The target is 8-oxo-dGTP diphosphatase from Reinekea, an enzyme of a class that breaks down oxidized guanine nucleotides. The binding site spans several β-strands, a neighboring helix and nearby loops, and presents a patch of aromatic and aliphatic side chains with charged residues around it.

Target sequence: MALPAYDVTAAVIERDNKVFCARRAAHKDLAGFWEFPGGKIEPSESFVGCLQRELKEELGIEAKVEKYLMTTTHQYPDKLIRLYVYRVAWLTGELTCSDHDETCWLPVARLRELKWAPADLPILDYLASDSRTTK

The starting design is a 94-residue minibinder: MSEEKKKEVIKKLKELAKEAKKELKELDEKEELNEETWQKLNNEYQKKIEEIDIGDDIVLDAAVEVKTKSGRLFRIPIGYSGEDGELIKNVDDQ

The two are predicted to dock like this:
């Protein structure tokens, strides 16, 4: 029997050479782990639609999805996560976190100072490689 | 990118989408579509997309999909919605 698999989006939000980071709220097994915000893709929903909906629901922001970056798969003991990652621009809105208890902006070089959800770690590798090869 | 190059890229993406959907369906028909085979196929198509050099103007915001009899949904992101918000995902219509 295959474990449940979820298609999930994640937003890399960049501003002033920093990346937006959010920490999962304190009530869950992954509480205290940092992640790129996003959520599960619903049936008939596009990746862009999902990100815009989730960012508005979770953070209270209006966002523009700018570029598909990568897909990564991570196996947890009880589920598999397929993570579709996009670069996103924060257009408007004041931050109001419903699912996260802390946020910050960090340059790519400092992202590993945070404790990241395992599924999100390949995104850090991607960003480090991309920043080194810009230009 | 120029409108000429954008149209060429979209045409190539439509061709890849048709190919990917066919391969997903073939795997499903053989009862061989699972996370391992999907992962290999998805990696293959993402490499092909990288070779196209789609640039910053194109967002892969839709996928070709196959749903197995057991209800598992497998997706490969290849689809493109236009600048006007029109979703370009019906590559099977061509």
């Amino acid at each position: 029997m295959a474990l449940p698999a979820y298609d999930v989006t994640a937003a890399v939000i960049e501003r002033d050479n920093k990346v937006f980071c959010a920490r999962r709220a304190a009530h869950k097994d992954l509480a205290g782990f940092w992640e790129f915000p996003g959520g599960k893709i619903e049936p008939s929903e596009s990746f862009v639609g999902c990100l815009q909906r989730e960012l508005k629901e979770e953070l209270g922001i209006e966002a523009k999805v700018e570029k598909y970056l990568m897909t990564t798969t991570h196996q947890y003991p009880d589920k598999l996560i397929r993570l579709y990652v996009y670069r996103v621009a924060w257009l408007t809105g004041e931050l109001t976190c419903s699912d996260h208890d802390e946020t910050c902006w960090l340059p790519v070089a400092r992202l590993r100072e945070l404790k990241w959800a395992p599924a999100d770690l390949p995104i850090l590798d991607y960003l480090a490689s991309d920043s080194r090869t810009t230009k | 990118m120029s409108e000429e190059k954008k149209k060429e890229v979209i045409k190539k993406l439509k061709e890849l989408a048709k190919e990917a959907k066919k391969e997903l369906k073939e795997l499903d028909e053989k009862e061989e579509l699972n996370e391992e085979t999907w992962q290999k196929l998805n990696n293959e198509y993402q490499k092909k997309i990288e070779e196209i050099d789609i640039g910053d103007d194109i967002v892969l915001d839709a996928a070709v999909e196959v749903k197995t009899k057991s209800g598992r949904l497998f997706r490969i992101p290849i689809g493109y919605s236009g600048e006007d918000g029109e979703l370009i995902k019906n590559v099977d219509d061509q």

All structures and binding effects described here are computed, and none has been measured.

In the starting model, the binder's second helix places Glu35 against target Leu80 and in a salt bridge with target Arg82, while Trp38 and Gln46 of that helix rest on target Arg82 and Tyr68, respectively. The binder loop from Val59 to Ala63 lies across target Phe47, Val48, Glu66, Tyr68 and Tyr86. From the binder's second strand, Leu73 makes a backbone hydrogen bond to target Arg82 and Arg75 pairs with target Asp7. Binder Pro77 sits among target Phe47, Tyr68 and Tyr84. Each round alters the working design, meaning the best so far, and is judged against it.

Round 1 introduces D61E, and predicted binding is essentially unchanged. The longer glutamate keeps this loop position against target Val48 but loses the main-chain hydrogen bond with target Phe47, apparently at little net cost. The binder keeps Asp61.

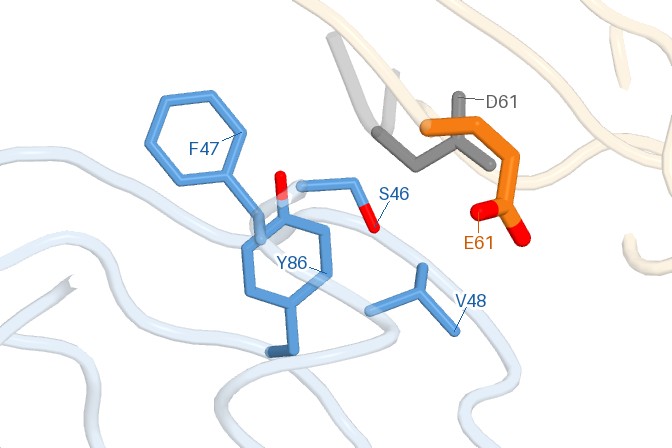
D61E near target Ser46, Phe47, Val48 and Tyr86, with the old side chain in gray, the new one in orange and target residues in blue. In every panel, a dashed line is a polar contact in that particular model; some don't hold up in repeat predictions, and the text doesn't count them.

Round 2, E35Q/D61I/F74L, is strongly disfavored by the calculation. The variant cannot be placed reliably on the target. It removes the charge that paired with target Arg82, puts a branched hydrophobic residue at the loop position beside target Phe47 and Val48, and replaces a ring that only grazed Arg82. The three effects cannot be separated.

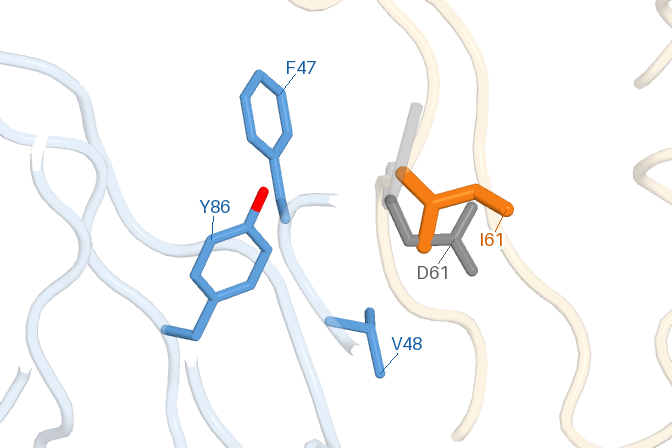
The D61I change beside target Phe47, Val48 and Tyr86.

In round 3, E35Y/L73F makes predicted binding weaker, again without a dependable bound arrangement. Tyrosine cannot reproduce the salt bridge from binder Glu35 to target Arg82, which is one plausible cause. The bulkier Phe73 could also disturb the binder strand where its backbone bonds to that arginine.

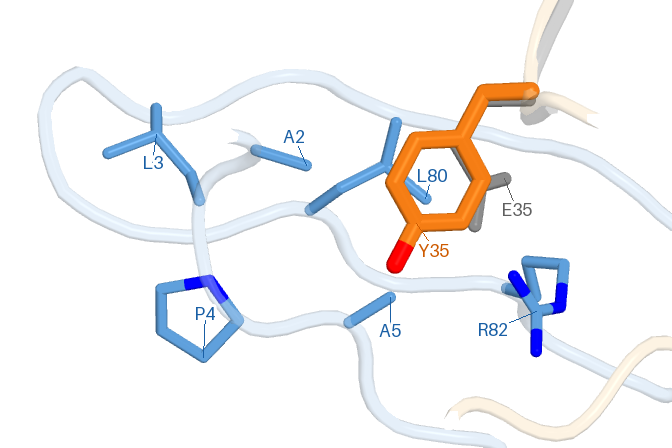
E35Y laid onto the earlier design's pose, with target Leu3, Ala5, Leu80 and Arg82 among the residues drawn.

Round 4 tries G82E, and the modelled interaction gets stronger. Neither residue at this position in the binder's third helix makes a lasting contact with the target, so the contacts do not explain the gain. Glutamate may support the helix better than glycine does. G82E enters the working design.

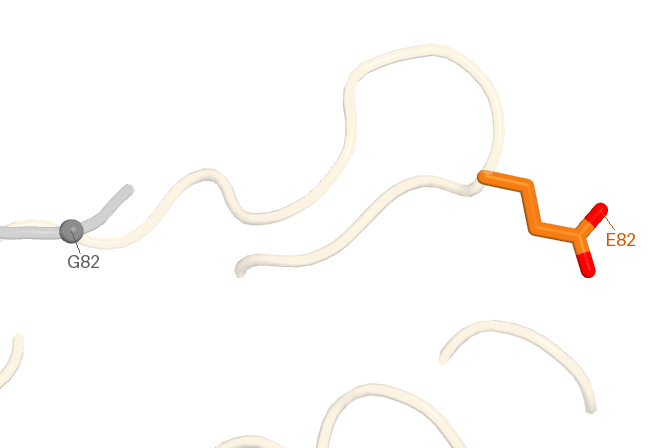
G82E, with the old binder laid onto the new pose and no target residue near enough to draw.

With A63G in round 5, the binder is more likely to bind, by the model. Its Ala63 methyl group had rested on target Phe47, and glycine gives up that contact. In exchange, binder Asp61 and Ala62 settle against Phe47, and Asp61 also meets target Ser46, although its main-chain bond with Phe47 is lost. A more flexible loop may fit the ring better. A63G is carried forward.

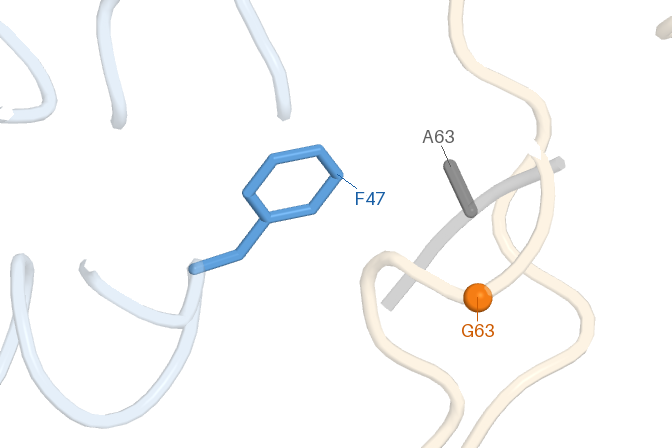
The A63G change next to target Phe47.

Round 6 combines I49R/S70D, and predicted binding is much weaker. Neither original residue held a regular target contact; the new Arg49 only brushes target Tyr68, and Asp70 stays clear. Elsewhere, binder Phe74 gains contact with target Arg82, but binder Ser81 leaves target Val48 and binder Glu83 loses its backbone bond to target Gln52. The harm may therefore be indirect.

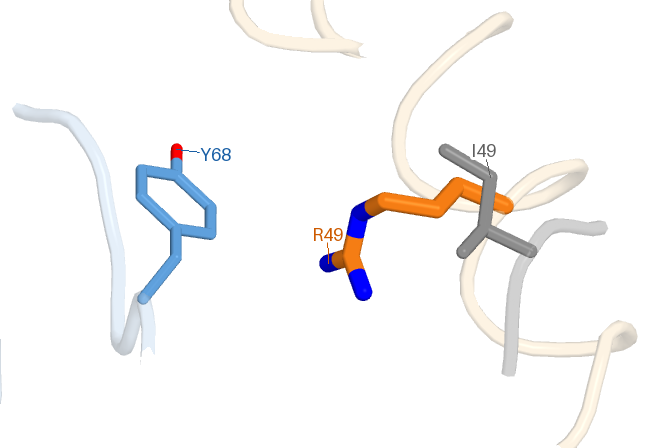
The I49R change and target Tyr68.

N42Q/E83D, in round 7, is disfavored by the calculation. Binder Gln42 keeps the hydrogen bond to target Tyr68 and adds one to target Thr71. The shorter binder Asp83, however, loses both the salt bridge with target Lys64 and the backbone bond to target Gln52, and the loop's packing against target Ser46 and Phe47 lapses. These losses seem to outweigh the gains.

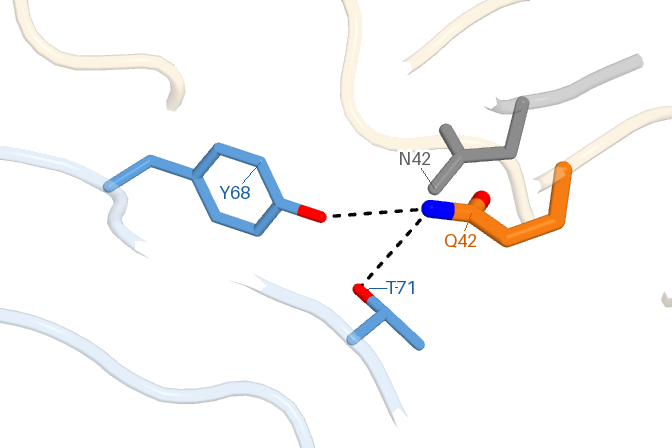
N42Q with target Tyr68 and Thr71.

Round 8 brings N42H/Q46M, and predicted binding is stronger. Where binder Asn42 bonded to target Tyr68, His42 bonds to and lies against target Thr71. Binder Met46 covers Tyr68 as glutamine did, with a nonpolar side chain that probably suits the ring better. Binder Arg72 also reaches the backbone of target Leu3, and binder Phe74 meets target Arg82. Both changes are kept, though their separate contributions are unknown.

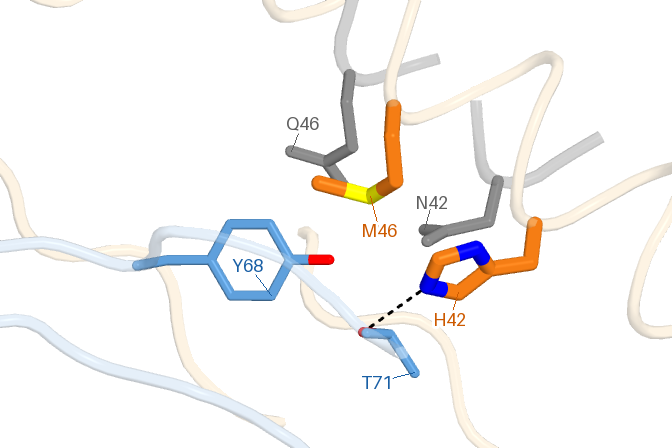
N42H/Q46M alongside target Tyr68 and Thr71.

Under D61L/S70D in round 9, the modelled interaction gets much weaker. In the working design, Asp61 touches target Ser46, Phe47 and Val48 and hydrogen-bonds to the backbone of the latter two, as aspartate often does at the start of a helix. Leucine retains only the Val48 contact. Binder position 70 remains off the interface.

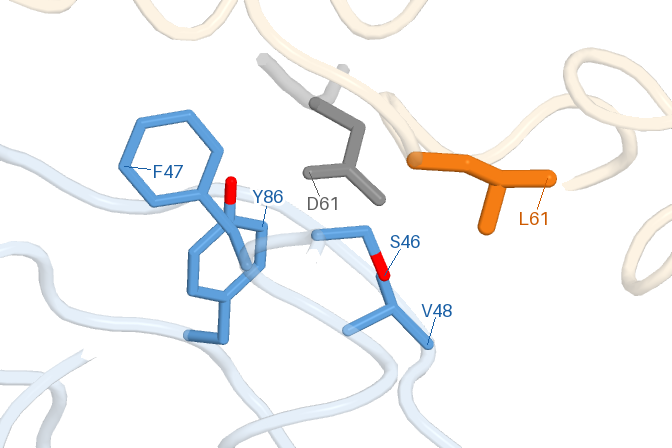
D61L among target Ser46, Phe47, Val48 and Tyr86.

Round 10 tests D61L alone, and the calculation strongly disfavors it. Binder Leu61 reaches target Val48 and Val65, but the aspartate's hydrogen bonds are gone, and binder Val59 and Ala62 come away from target Tyr86 and Phe47, respectively. A large loss thus needs no help from S70D. With the loop as it stands, hydrophobic contact apparently fails to replace the polar anchoring.

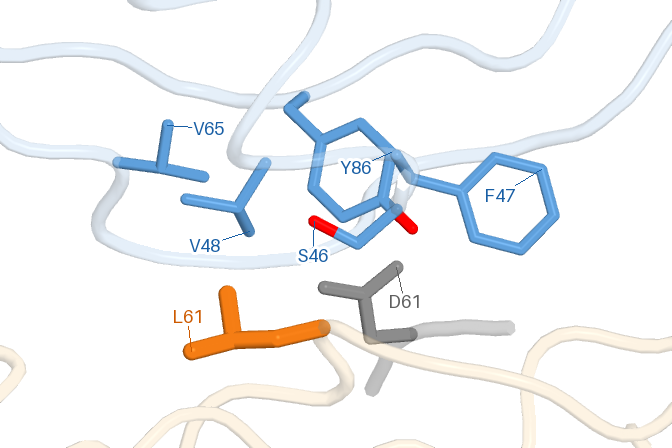
D61L with target Ser46, Phe47, Val48, Val65 and Tyr86.

In round 11, A62G leaves the modelled interaction about the same. The alanine lay against target Phe47, which glycine hardly reaches. Binder Asp61 also loses its packing on that ring but gains a hydrogen bond to target Ser46, which may compensate. Ala62 stays in the working design.

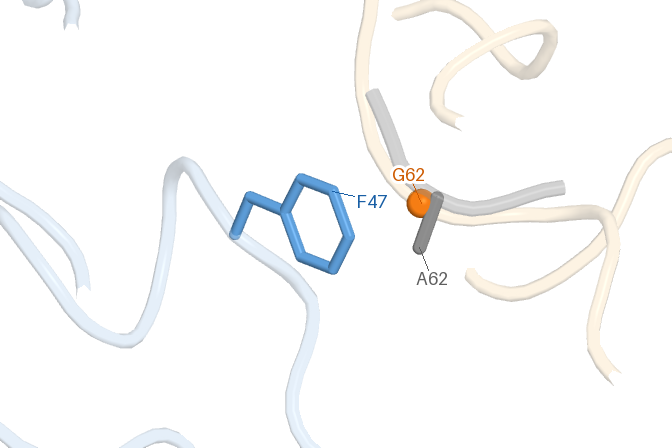
The A62G change beside target Phe47.

I49R by itself, in round 12, makes the binder far less likely to bind, by the model. Unlike isoleucine, the arginine lies on target Tyr68. Binder Leu60 loses both its own contact with that ring and its backbone bond to target Tyr86, and binder Val59 leaves Tyr86 too. This suggests that Arg49 and Leu60 compete for the same space.

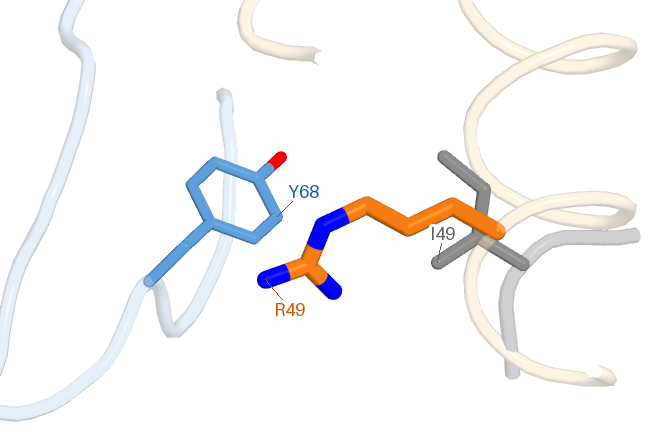
I49R next to target Tyr68.

Round 13 pairs D61N/R75K, and predicted binding is far weaker. Binder Asn61 keeps contact with target Val48 but makes none of the aspartate's bonds to the target backbone. Binder Lys75 still touches target Phe47 and lies against target Asp7, yet lacks the arginine's salt bridge. Both changes look conservative, but each removes a polar interaction, and either could be responsible.

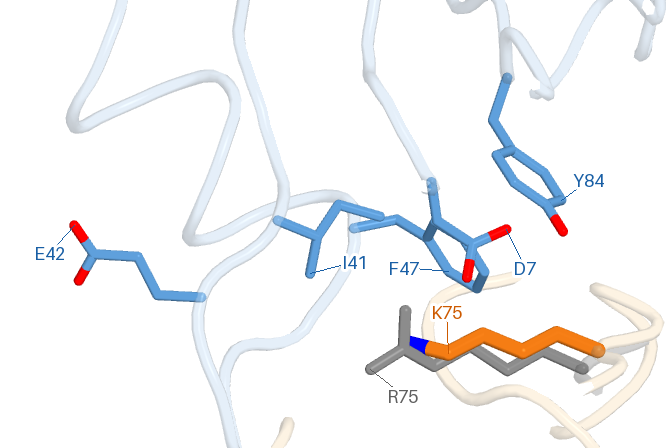
R75K with target Asp7, Ile41, Glu42, Phe47 and Tyr84.

The calculation heavily disfavors A62I/P77F/G85W in round 14. Binder Ile62 stays on target Phe47, binder Phe77 adds target Tyr86 to the proline's aromatic partners, and binder Trp85 meets target Ser46, whereas glycine skimmed target Val48. Meanwhile binder His42 separates from target Thr71, and binder Leu87 from Ser46. The combined bulk may prop the surfaces apart.

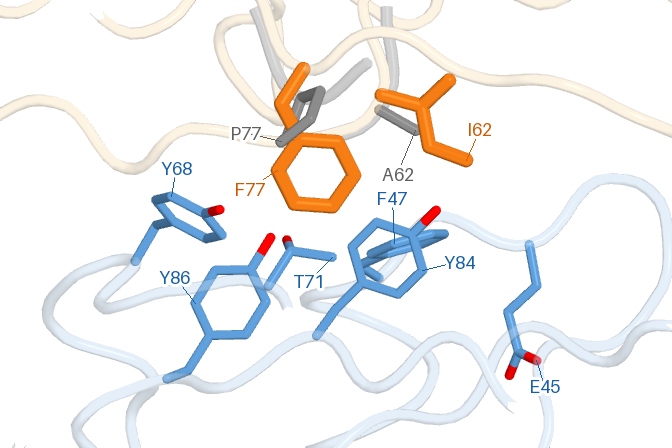
A62I/P77F among target Glu45, Phe47, Tyr68, Thr71, Tyr84 and Tyr86.

Round 15 applies D28N/E65T, and the modelled interaction gets weaker. Neither binder position engages the target consistently, before or after. Binder Phe74 slips off target Arg82 while binder Arg75 gains packing against target Asp7, and these shifts offer no clear explanation.

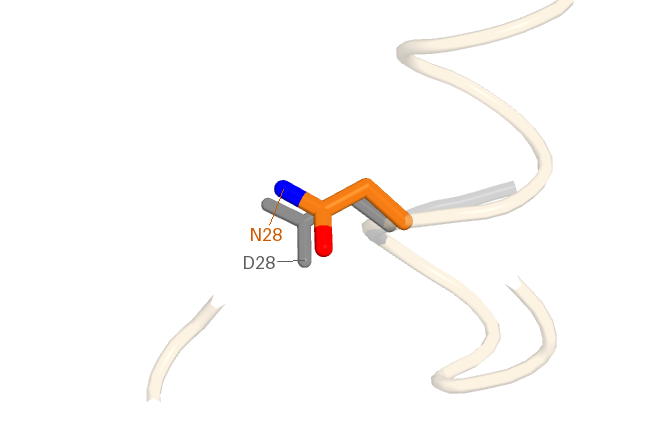
The D28N change, with no target residue close enough to show.

For D28N/I49R/A62G in round 16, predicted binding is much weaker. Binder Asn28 and Arg49, like the residues they replace, make no persistent target contact, and Gly62 gives up most of the contact with target Phe47. Binder Leu60 lets go of target Tyr68 and Tyr86 as it did in round 12, which points to I49R as a likely contributor.

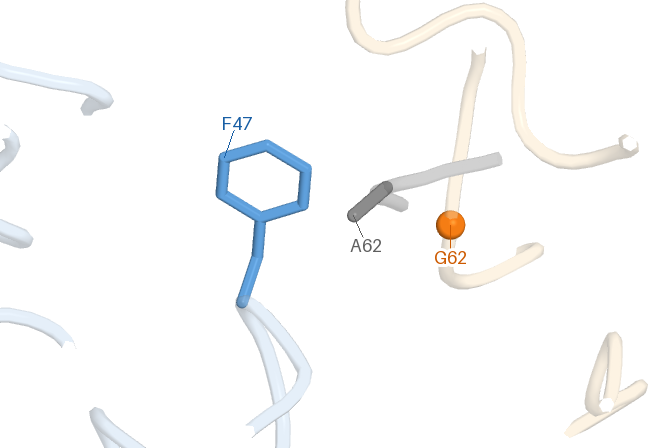
A62G shown with target Phe47.

Round 17 combines I49R/L60P/D61L, and predicted binding is stronger. The binder shifts on the target. Its Pro60 gives up the leucine's contacts with target Tyr68 and Tyr86, and its Arg49 lightly touches Tyr68. Binder Leu61 trades the aspartate's hydrogen bonds for packing among target Val48, Val65, Lys67 and Tyr86. Binder Val59 and Ala62 lose contacts, but binder Glu65 now bonds to the backbone of target Ser44 and binder Leu73 meets target Pro43.

I49R and D61L were each strongly disfavored alone, so their effect depends on context. Proline may reshape the loop so that Leu61 is better enclosed, while removing the leucine with which Arg49 seemed to compete, although L60P is not tested separately. All three changes join the working design.

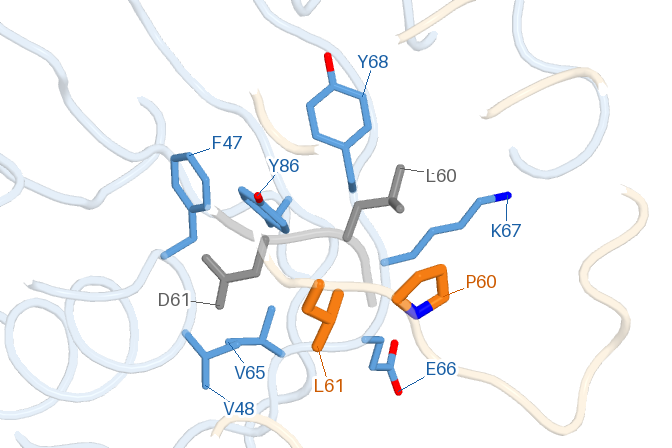
L60P/D61L with target Phe47, Val48, Val65, Glu66, Lys67, Tyr68 and Tyr86.

E35R, in round 18, is strongly disfavored by the calculation, which finds no reliable placement for the binder. The glutamate lay on target Leu80 and paired with target Arg82. Reversing its charge would remove that salt bridge and bring two positive side chains together, a likely reason for the loss.

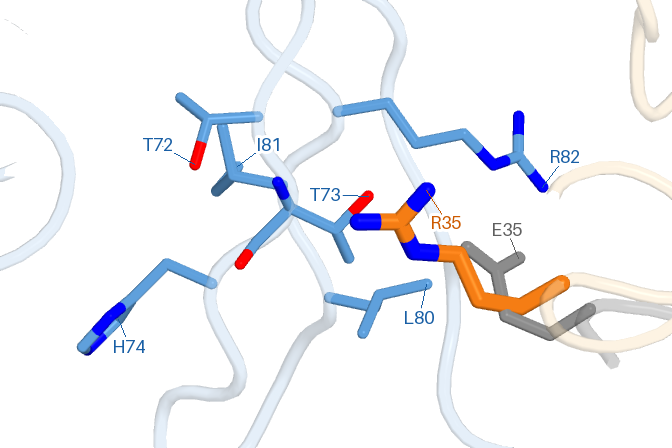
E35R laid onto the earlier design's pose, near target Thr73, His74, Leu80 and Arg82.

With R49I/I88L in round 19, the modelled interaction gets much weaker. Binder position 49 loses its light touch on target Tyr68, and Leu88 does not keep the isoleucine's contact with target Lys64. The binder shifts again, gaining a salt bridge from its Glu83 to Lys64 but losing the contacts with target Lys67, Ser44 and Pro43 acquired in round 17. Either original residue may help hold that arrangement, and both are retained.

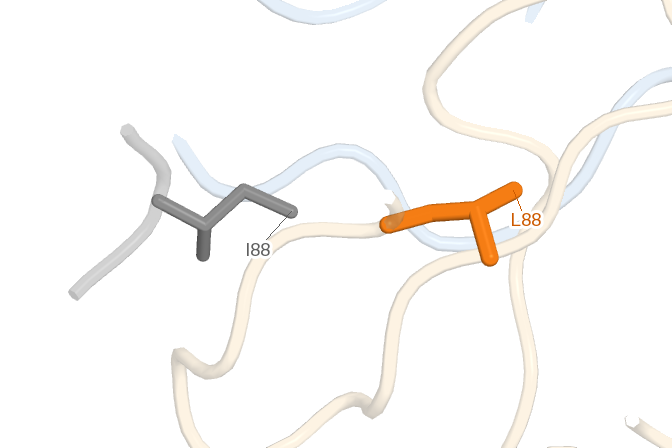
I88L, with the old binder laid onto the new pose and no target residue near enough to draw.

The best design is that of round 17, carrying N42H/Q46M/I49R/L60P/D61L/A63G/G82E. Its predicted binding is far stronger than that of the starting design, and its interface is modelled with confidence.

Final sequence: MSEEKKKEVIKKLKELAKEAKKELKELDEKEELNEETWQKLHNEYMKKREEIDIGDDIVPLAGVEVKTKSGRLFRIPIGYSEEDGELIKNVDDQ

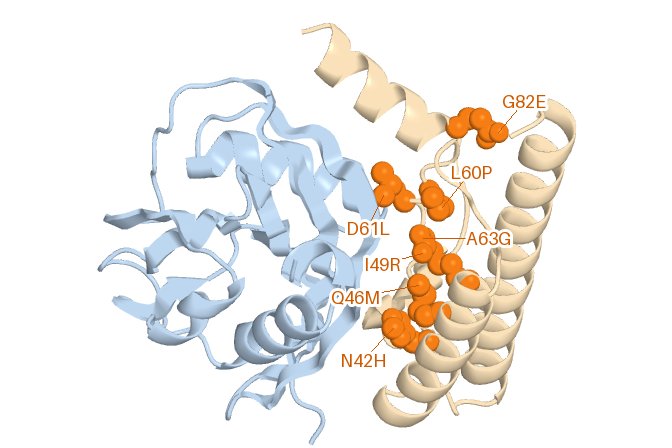
The whole final complex, with the target in pale blue, the binder in pale orange and side chains that differ from the start as orange spheres.

Against this target, the predictions favor nonpolar cover for the aromatic patch, flanked by matched charges. An acid at binder position 35 pairs with target Arg82, which is also held by binder Trp38, Phe74 and the backbone of Leu73. An arginine at binder position 75 pairs with target Asp7, bonds to the backbone of target Glu42 and lies along target Ile41, Phe47 and Tyr84. On the patch itself, the favored design places a compact Pro77 among target Phe47, Tyr68 and Tyr84, a flexible Met46 on Tyr68, and a hydrogen-bonding His42 at nearby target Thr71. The binder's third helix extends the interface, with Asp84 and Leu87 on target Val48, Val91 on target Gln52 and Leu91, and Ile88 and the salt-bridging Asp92 at target Lys64.

The binder loop is best treated as a unit. Glycine is favored at position 63. With Leu60 and Ile49 present, the model prefers an acid at position 61, and it favors leucine there only together with Pro60 and Arg49. Binder Glu82 is also favored over glycine, despite making no regular contact. The predictions argue against a positive charge at binder position 35 and against introducing Arg49 or Leu61 alone. Less certainly, because these changes came in combinations, they also discourage replacing binder Arg75 with lysine, shortening Glu83, altering Ile88, or adding bulk at positions 62, 77 and 85 together.